# A Helical Minibinder on Ribosomal Protein uS4

The binder covered a largely helical surface of bacterial small ribosomal subunit protein uS4, where arginines and lysines lay among leucines, phenylalanines, histidines and amide side chains.

Target sequence: MNYTGPKVRLSRKLGVALTPKAERVMQKRSNPPGQHGGAQNNRKVSVYKRQLREKQLLRHFYNIQERQLRNYFRKASRFTGNTADTMLGLLESRLDAVVARSGIARTIFASRQNVVHGHILVNGKPVNIPSYHVKEGDVISVREKSRAQKNFIEALESAVNTPIYLELDKEKMSVMLISKPKREDIPVIKNADVSLVIEFYAR

The binder, 74 residues long, met this surface with two helices.

Starting sequence: DDDDDDYIDFYRQIRYYRRQVRDLVEFILELMEEGEEEDDEDYIEIFAKQAYEYLEEMRFVMREFLERRRRRRR

Co-folded model of the target and the binder:
């Protein structure tokens, strides 16, 4: 018998019975399991959990490791000005992020693959480091040998709404970083509360 | 050697995505077991979609490795 208490608790949370025993328990009790841990729990724990969730959202959005995200926070916190704006600017200036945001790759995952496999040039030179820091004026392009690949052609055909800090040239399969990425211009970060991420690391 | 480069590249990518999947699944399971906040269910769904994307990337990495090996044997 492999039943454990967590399975009954999960069944109440989801509103379905995961096991026959859980079904009978749910039928006898109408109360959700949250009576013990409702809004009366320690607020510091609840705040920490919200901060952690937003941090995980941001980390996986950029497809980076925890140490890398923490290092971006530390670097951003050394600059004067808004730490959240600086941190987001650093993240969006990653080569894999620029390639994804430009439309040269459909997703951050495809972008990382394209960079690692050597399909991407920075100012005419191959760069296979996804974390490479792209500077204003840098031109990112698809290596000529790779331009016939279906994945690049299909991604660029679908490219719309390129951010204003990027100037895409679909014909040349290239993009230039023309200005510093600003928080309000980053299209997909709207779902993450970066202030909570900053608070998570500032503890 | 090209054979060595293929294996090193495959090892590095698989190891990377395995770490990302493991970390994310562990966090999903923690959210499911503790289930204290009302919006945890929404985050679980978002993270499950991200975990699916990591698994698709691992599948792609494996397929590219096998195709590269097939080309080199010919």
């Amino acid at each position: 018998m492999n039943y454990t208490g967590p399975k009954v608790r999960l069944s109440r949370k989801l509103g379905v019975a995961l096991t026959p025993k859980a079904e009978r328990v749910m039928q006898k009790r109408s109360n959700p399991p949250g009576q013990h841990g409702g809004a009366q729990n320690n607020r510091k724990v609840s705040v920490y959990k919200r901060q952690l969730r937003e941090k995980q959202l941001l980390r996986h959005f950029y497809n980076i490791q925890e140490r890398q995200l923490r290092n971006y926070f530390r670097k951003a916190s050394r600059f004067t000005g808004n730490t959240a704006d600086t941190m987001l600017g650093l993240l969006e200036s990653r080569l894999d992020a620029v390639v994804a945001r430009s439309g040269i790759a459909r997703t951050i995952f495809a972008s990382r693959q394209n960079v690692v496999h050597g399909h991407i040039l920075v100012n005419g030179k191959p760069v296979n480091i996804p974390s490479y820091h792209v500077k204003e004026g840098d031109v990112i392009s698809v290596r000529e040998k790779s331009r016939a690949q279906k994945n690049f052609i299909e991604a660029l055909e679908s490219a719309v709404n390129t951010p204003i800090y990027l100037e895409l040239d679909k014909e040349k399969m290239s993009v230039m970083l023309i200005s510093k990425p600003k928080r309000e211009d980053i299209p997909v970060i709207k779902n993450a509360d970066v202030s909570l991420v900053i608070e998570f690391y500032a503890r | 050697d090209d054979d060595d480069d293929d294996y090193i590249d495959f090892y590095r990518q698989i190891r990377y995505y395995r770490r990302q999947v493991r970390d994310l699944v562990e966090f999903i399971l923690e959210l499911m077991e503790e289930g204290e906040e009302e919006d945890d269910e929404d985050y679980i769904e978002i993270f499950a979609k991200q975990a699916y994307e990591y698994l698709e990337e691992m599948r792609f990495v494996m397929r590219e490795f096998l195709e590269r090996r097939r080309r080199r044997r010919r």

Each round made one or more replacements in the incumbent, the best binder so far. All structures and effects on binding were predicted rather than measured, and they may be mistaken.

## Both ends of the interface

Round 1 changed glutamate 57 to isoleucine in the second helix, where the glutamate rested against target Phe109. Relative to the incumbent, the predicted association was essentially unaltered, and the replacement was not kept. The isoleucine met target Gln113 instead, and in the shifted pose binder Asp23 gained hydrogen bonds to target Gln56 and His60. Gains and losses may have cancelled.

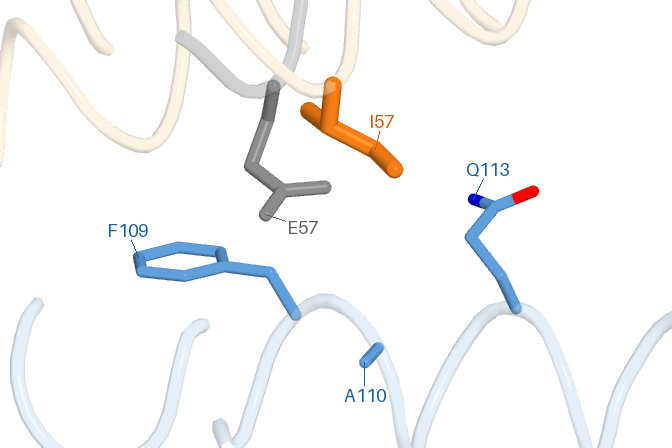
Glutamate 57 (old side chain, gray) to isoleucine (new, orange), with target Phe109, Ala110 and Gln113 in blue. Each close-up shows one of several predicted models, with close polar atoms joined by dashes; the text follows the consensus of the predictions, so the two can differ.

Round 2 combined aspartate 6 to glutamate with leucine 31 to threonine. The aspartate had no steady partner, while the leucine lay against target Arg53. The pair was predicted to bind worse than the incumbent. No reliable pose emerged; a short, polar threonine might have covered the arginine's hydrocarbon stem poorly, but neither replacement was tested alone.

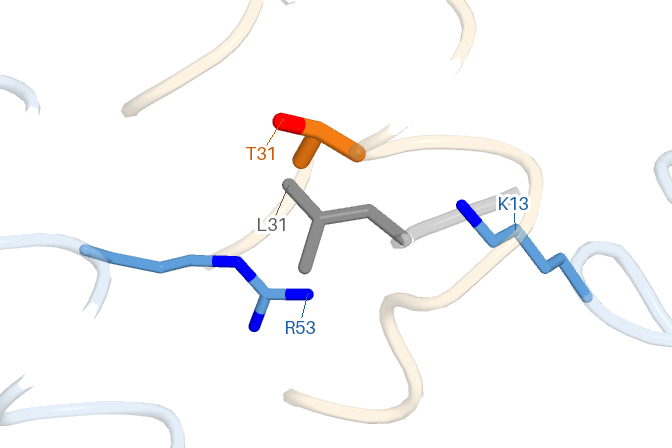
Leucine 31 to threonine, with target Lys13 and Arg53.

Round 3 changed tyrosine 17 to tryptophan, at a first-helix position that grazed target Phe109 and Gln113. The binding outlook was likely neutral, and the incumbent stayed. The larger ring packed against both residues and target Asn63, and the binder shifted, making further contacts with target Tyr3 and His60. Why these additions brought no advantage was unclear.

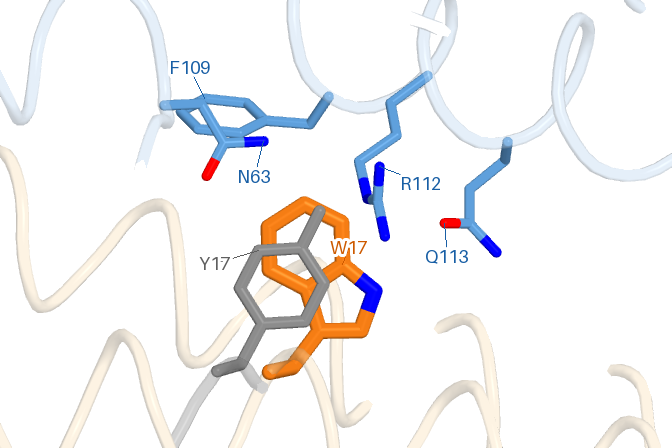
Tyrosine 17 to tryptophan, with target Asn63, Phe109, Arg112 and Gln113.

Round 4 changed isoleucine 46 to threonine, where the second helix brushed target Leu57. With this replacement, affinity was expected to decrease. The variant could not be placed with confidence. So light a contact hardly explained the loss, though a hydroxyl may have been unwelcome beside the target's leucine.

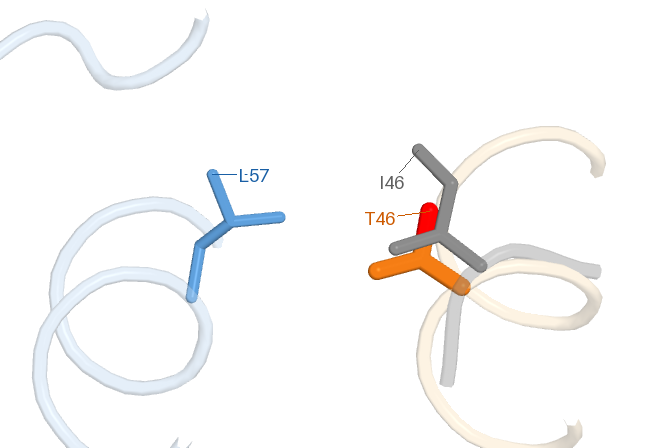
Isoleucine 46 to threonine, laid onto the earlier pose, with target Leu57.

Round 5 paired aspartate 9 to tryptophan with glutamate 57 to glutamine. The aspartate had only just reached target His117, and the glutamate leaned on target Phe109. Relative to the incumbent, the pair strengthened the predicted association, and both were carried forward. In a shifted pose, the tryptophan packed against target His117 and hydrogen-bonded to it, while the glutamine kept the phenylalanine contact. An indole offers both a broad face and a hydrogen-bond donor, which plausibly suited the histidine, but the credit could not be divided.

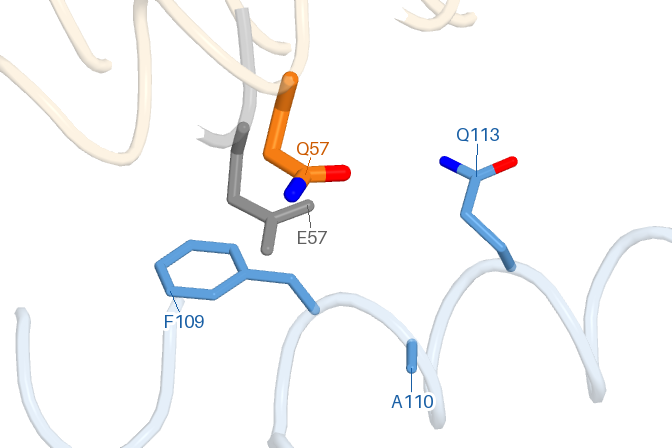
Glutamate 57 to glutamine, with target Phe109, Ala110 and Gln113.

## The target's Asn63 loop and the helix before it

Round 6 changed glutamine 20 to arginine in the first helix. The glutamine had hydrogen-bonded to target Arg59, Asn63 and the backbone of Ile64. Against the new incumbent, the computed result was far worse. No dependable pose was found. An amide can both donate and accept hydrogen bonds, whereas the longer arginine only donates, and it probably brought positive charge too near target Arg59.

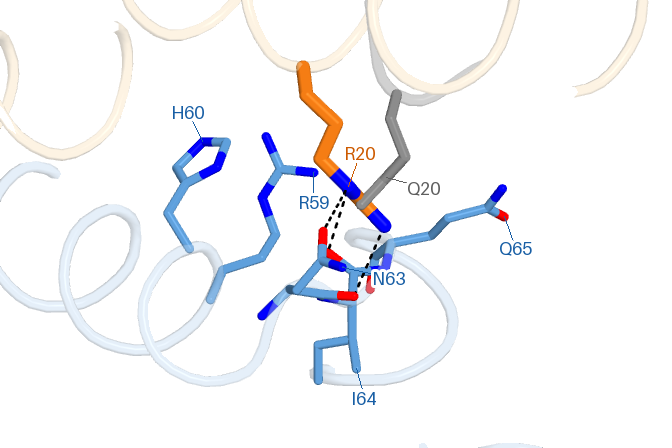
Glutamine 20 to arginine, with target Arg59, Asn63 and Ile64.

Round 7 changed tyrosine 7 to glutamate, phenylalanine 27 to aspartate and aspartate 39 to glutamate. The tyrosine had no lasting contact, the phenylalanine covered target Leu52, Arg53 and Gln56, and the aspartate formed a salt bridge with that arginine. The predicted binding outlook was strongly negative. The pose became uncertain, with loss of the phenylalanine's packing one possible cause.

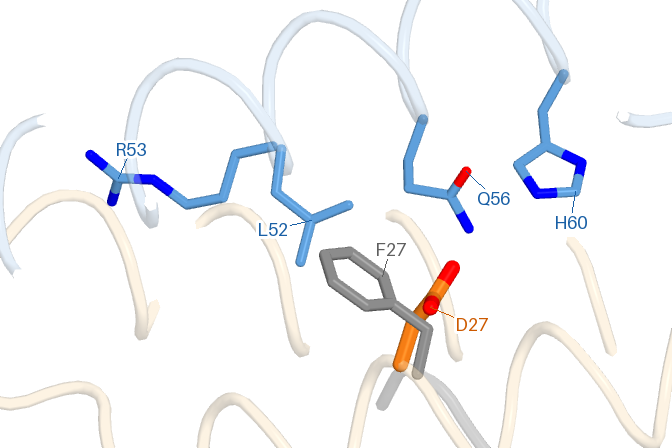
Phenylalanine 27 to aspartate, laid onto the earlier pose, with target Leu52, Arg53 and Gln56.

Round 8 changed tyrosine 17 to phenylalanine, glutamate 37 to arginine and tyrosine 54 to histidine. Binder Tyr17 had skimmed target Asn63, Phe109, Arg112 and Gln113; Glu37, in the binder's loop, grazed target Ser46; and binder Tyr54 packed against target His60 and Phe109, hydrogen-bonding to the histidine. With all three replaced, affinity was expected to fall sharply. No convincing pose remained. Lost tyrosine contacts or added positive charge near a basic surface could each have contributed.

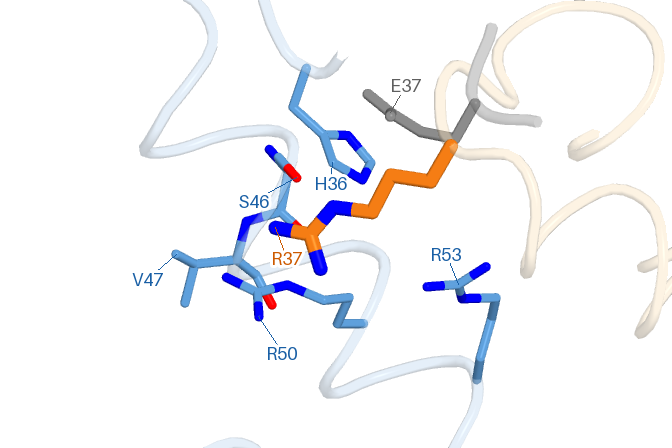
Glutamate 37 to arginine, laid onto the earlier pose, with target Ser46, Arg50 and Arg53.

Round 9 changed only tyrosine 17 to leucine, amid the same light contacts. Relative to the incumbent, this greatly weakened the predicted association. The variant had no well-defined placement. Since tryptophan had been tolerated, the position seemed to need a large aromatic side chain, however modest its contacts looked.

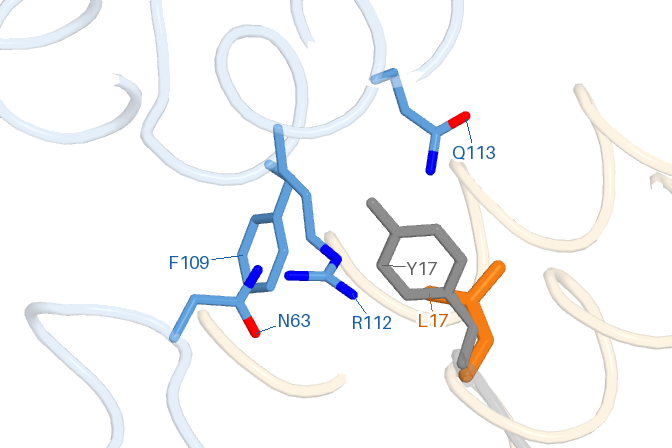
Tyrosine 17 to leucine, with target Asn63, Phe109, Arg112 and Gln113.

Round 10 changed tyrosine 16 to aspartate, glutamate 36 to leucine and glutamate 37 to leucine. The tyrosine had hydrogen-bonded to the side chain and backbone of target Asn63 and packed against it, Gln65 and Arg112. Of the glutamates, only the second brushed the target, at Ser46. The computed comparison with the incumbent came out worse. The binder adopted a different pose, in which its Asp16 and Leu37 had no steady partners and its Leu36 grazed target Pro126. Losing the tyrosine may have released an anchor, although its effect was not isolated.

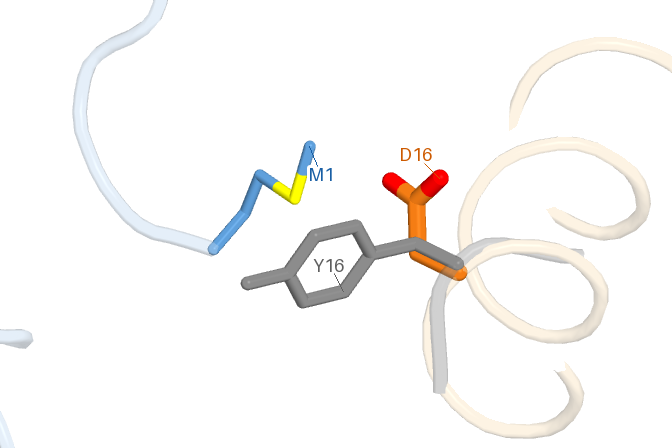
Tyrosine 16 to aspartate, with the old binder laid onto the new pose and target Met1 drawn.

Round 11 changed glutamine 20 to tryptophan, aspartate 39 to tryptophan and phenylalanine 47 to serine. These had supplied, respectively, hydrogen bonds to target Arg59, Asn63 and Ile64, a salt bridge to target Arg53, and packing against target Gln56 and Leu57. The modelled binding outlook was heavily negative. No trustworthy pose resulted, perhaps because polar and nonpolar attachments were removed together.

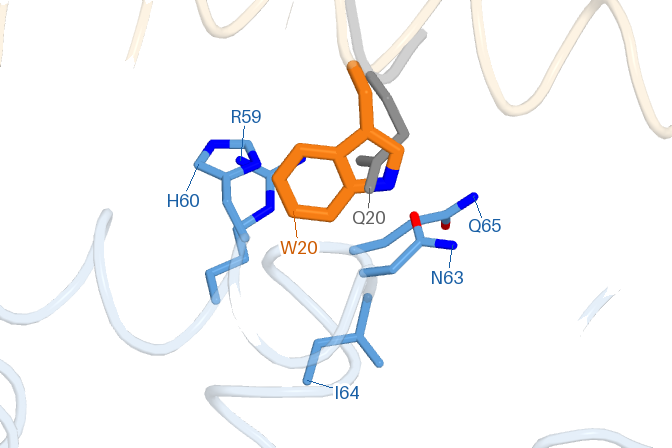
Glutamine 20 to tryptophan, laid onto the earlier pose, with target Arg59, Asn63 and Ile64.

Round 12 changed tyrosine 17 to phenylalanine, phenylalanine 27 to methionine and glutamate 41 to leucine. The tyrosine had made light contacts around target Gln113, the phenylalanine sat on target Leu52, Arg53 and Gln56, and the glutamate had no regular partner. Affinity was expected to decrease. The pose was unresolved; a missing hydroxyl or a flexible chain in place of a flat ring might have been responsible.

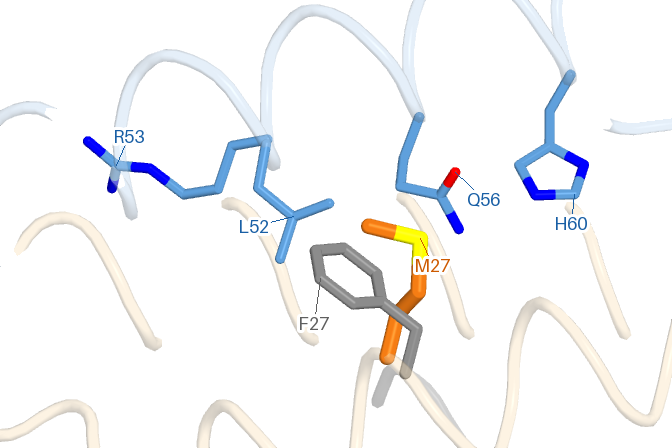
Phenylalanine 27 to methionine, laid onto the earlier pose, with target Leu52, Arg53 and Gln56.

Round 13 changed phenylalanine 27 to aspartate alone, over that same target patch. Relative to the incumbent, the modelled association was far weaker. Again the binder could not be reliably placed. Despite the charge of target Arg53, the patch apparently called for a nonpolar cover over its leucine and side-chain stems.

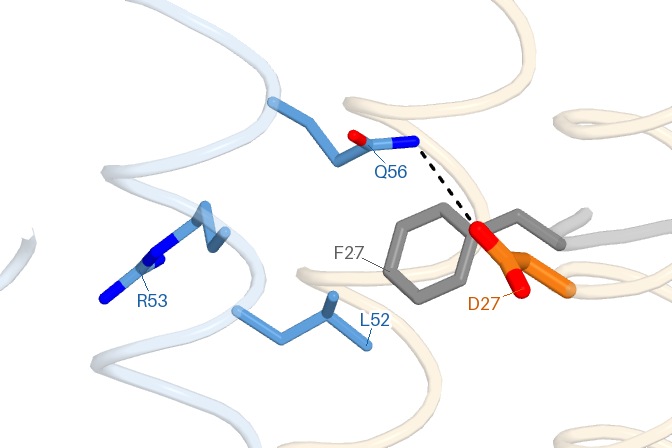
Phenylalanine 27 to aspartate, with target Leu52, Arg53 and Gln56.

## Target His60 and its surroundings

Round 14 changed glutamine 50 to phenylalanine in the second helix. The glutamine had rested on target His60 and hydrogen-bonded to its backbone. Against the incumbent, the prediction was far better, and the variant took its place. The ring packed among target Leu57, His60, Phe61 and Phe109. As the pose shifted, binder Gln13 moved its hydrogen bond from target Gln113 to Arg112, binder Tyr17 and Phe60 settled against target Gln113, and binder Arg68 lost its bond to target His117. Burying the largely hydrophobic patch probably outweighed the polar contacts surrendered.

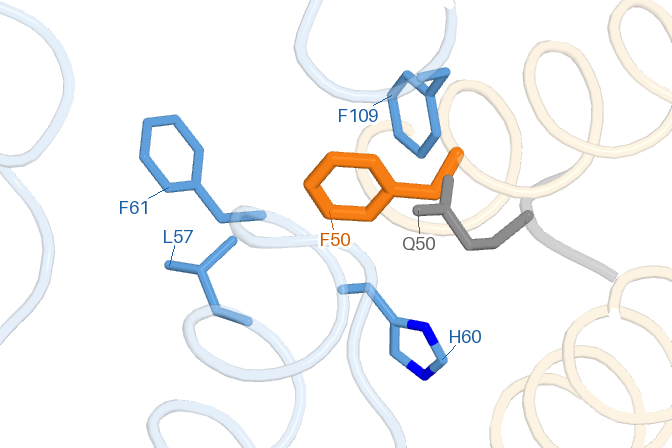
Glutamine 50 to phenylalanine, with target Leu57, His60, Phe61 and Phe109.

Round 15 changed aspartate 23 to glutamate, glutamate 36 to alanine and tyrosine 43 to leucine. The aspartate had formed a salt bridge with target Arg59, the glutamate grazed target Lys49, and the tyrosine lay on target Arg53 while hydrogen-bonding to target Glu54. The binding outlook was likely positive, and all three were retained. The new glutamate preserved the bridge, the alanine made no steady contact, and the leucine packed against target Arg53 and Leu57. With a shift in pose, binder Phe47 reached target His60, while binder Phe50 left target Leu57. Better nonpolar fit or a longer acidic reach may have helped, but no replacement was isolated.

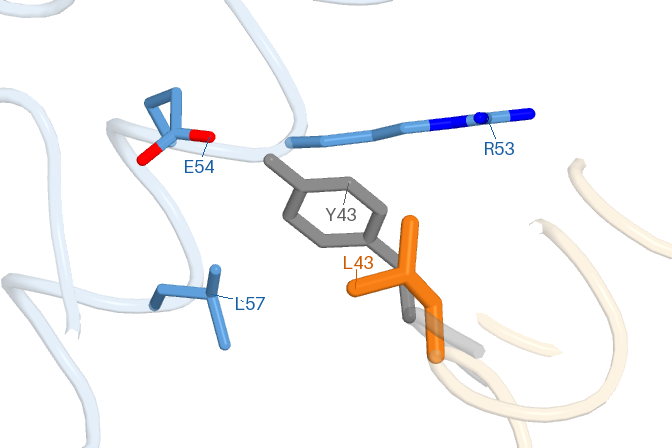
Tyrosine 43 to leucine, with target Arg53, Glu54 and Leu57.

Round 16 changed aspartate 6 to glutamate, tyrosine 17 to leucine and glutamine 20 to arginine. The aspartate still lacked a partner, the tyrosine now hydrogen-bonded to target Arg112 and Gln113, and the glutamine to target Arg59 and the Ile64 backbone. Affinity was expected to drop steeply. No credible pose emerged. The latter two replacements had each been damaging alone and probably remained so.

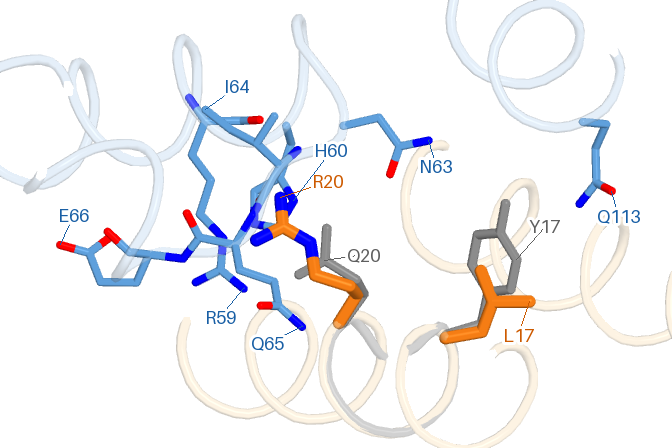
Glutamine 20 to arginine and tyrosine 17 to leucine, laid onto the earlier pose, with target Arg59, Asn63, Ile64 and Gln113.

Round 17 changed phenylalanine 27 to aspartate in this incumbent, where the ring still covered target Leu52, Arg53 and Gln56. The predicted association weakened greatly. This time a shifted pose was obtained, with the aspartate touching target Leu52, forming a salt bridge to Lys55 and hydrogen-bonding to Gln56. Binder Asp40, however, lost its bridge to target Arg53, and binder Phe47 left target Leu57. The new polar contacts apparently could not repay the lost packing.

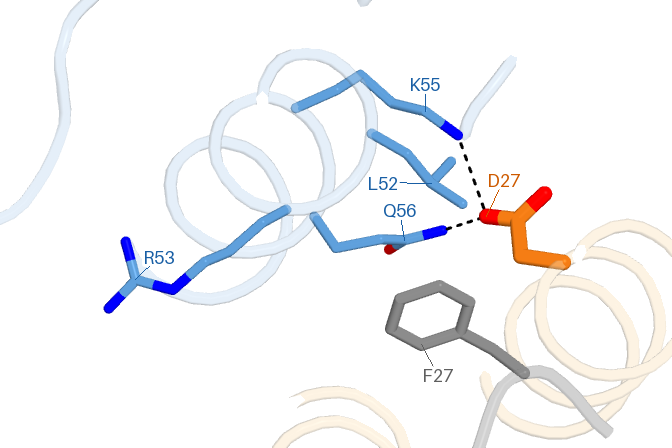
Phenylalanine 27 to aspartate, with target Leu52, Arg53, Lys55 and Gln56.

## The whole interface

The best design came from round 15 and carried Trp9, Glu23, Ala36, Leu43, Phe50 and Gln57. It was predicted to bind far better than the start, through a confidently modelled interface.

Final sequence: DDDDDDYIWFYRQIRYYRRQVRELVEFILELMEEGAEEDDEDLIEIFAKFAYEYLEQMRFVMREFLERRRRRRR

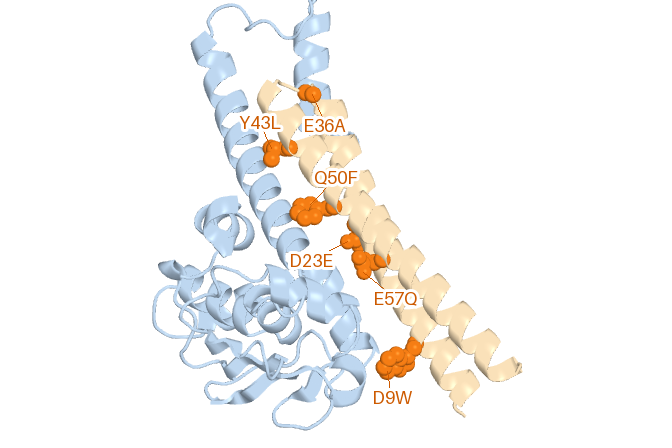
The final complex, with the target pale blue, the binder pale orange and side chains differing from the start as orange spheres.

The predictions favored a binder with phenylalanine at position 50, against target His60, Phe61 and Phe109, and at position 27, over target Leu52, Arg53 and Gln56. Binder Leu31, Leu43, Phe47 and Tyr54 extended that packing, and Trp9 met target His117, though these were varied only in combination.

Around this core, they favored the binder's amide at 20 and tyrosine at 16 for the target's Asn63 loop, and a large aromatic at 17 near target Gln113. Binder acids at 23, 34 and 40 paired with target Arg59, Lys49 and Arg53. The predictions disfavored arginine at binder position 20, leucine at 17, threonine at 46 and aspartate at 27: even on this basic surface, complementary charge did not substitute for a well-seated ring.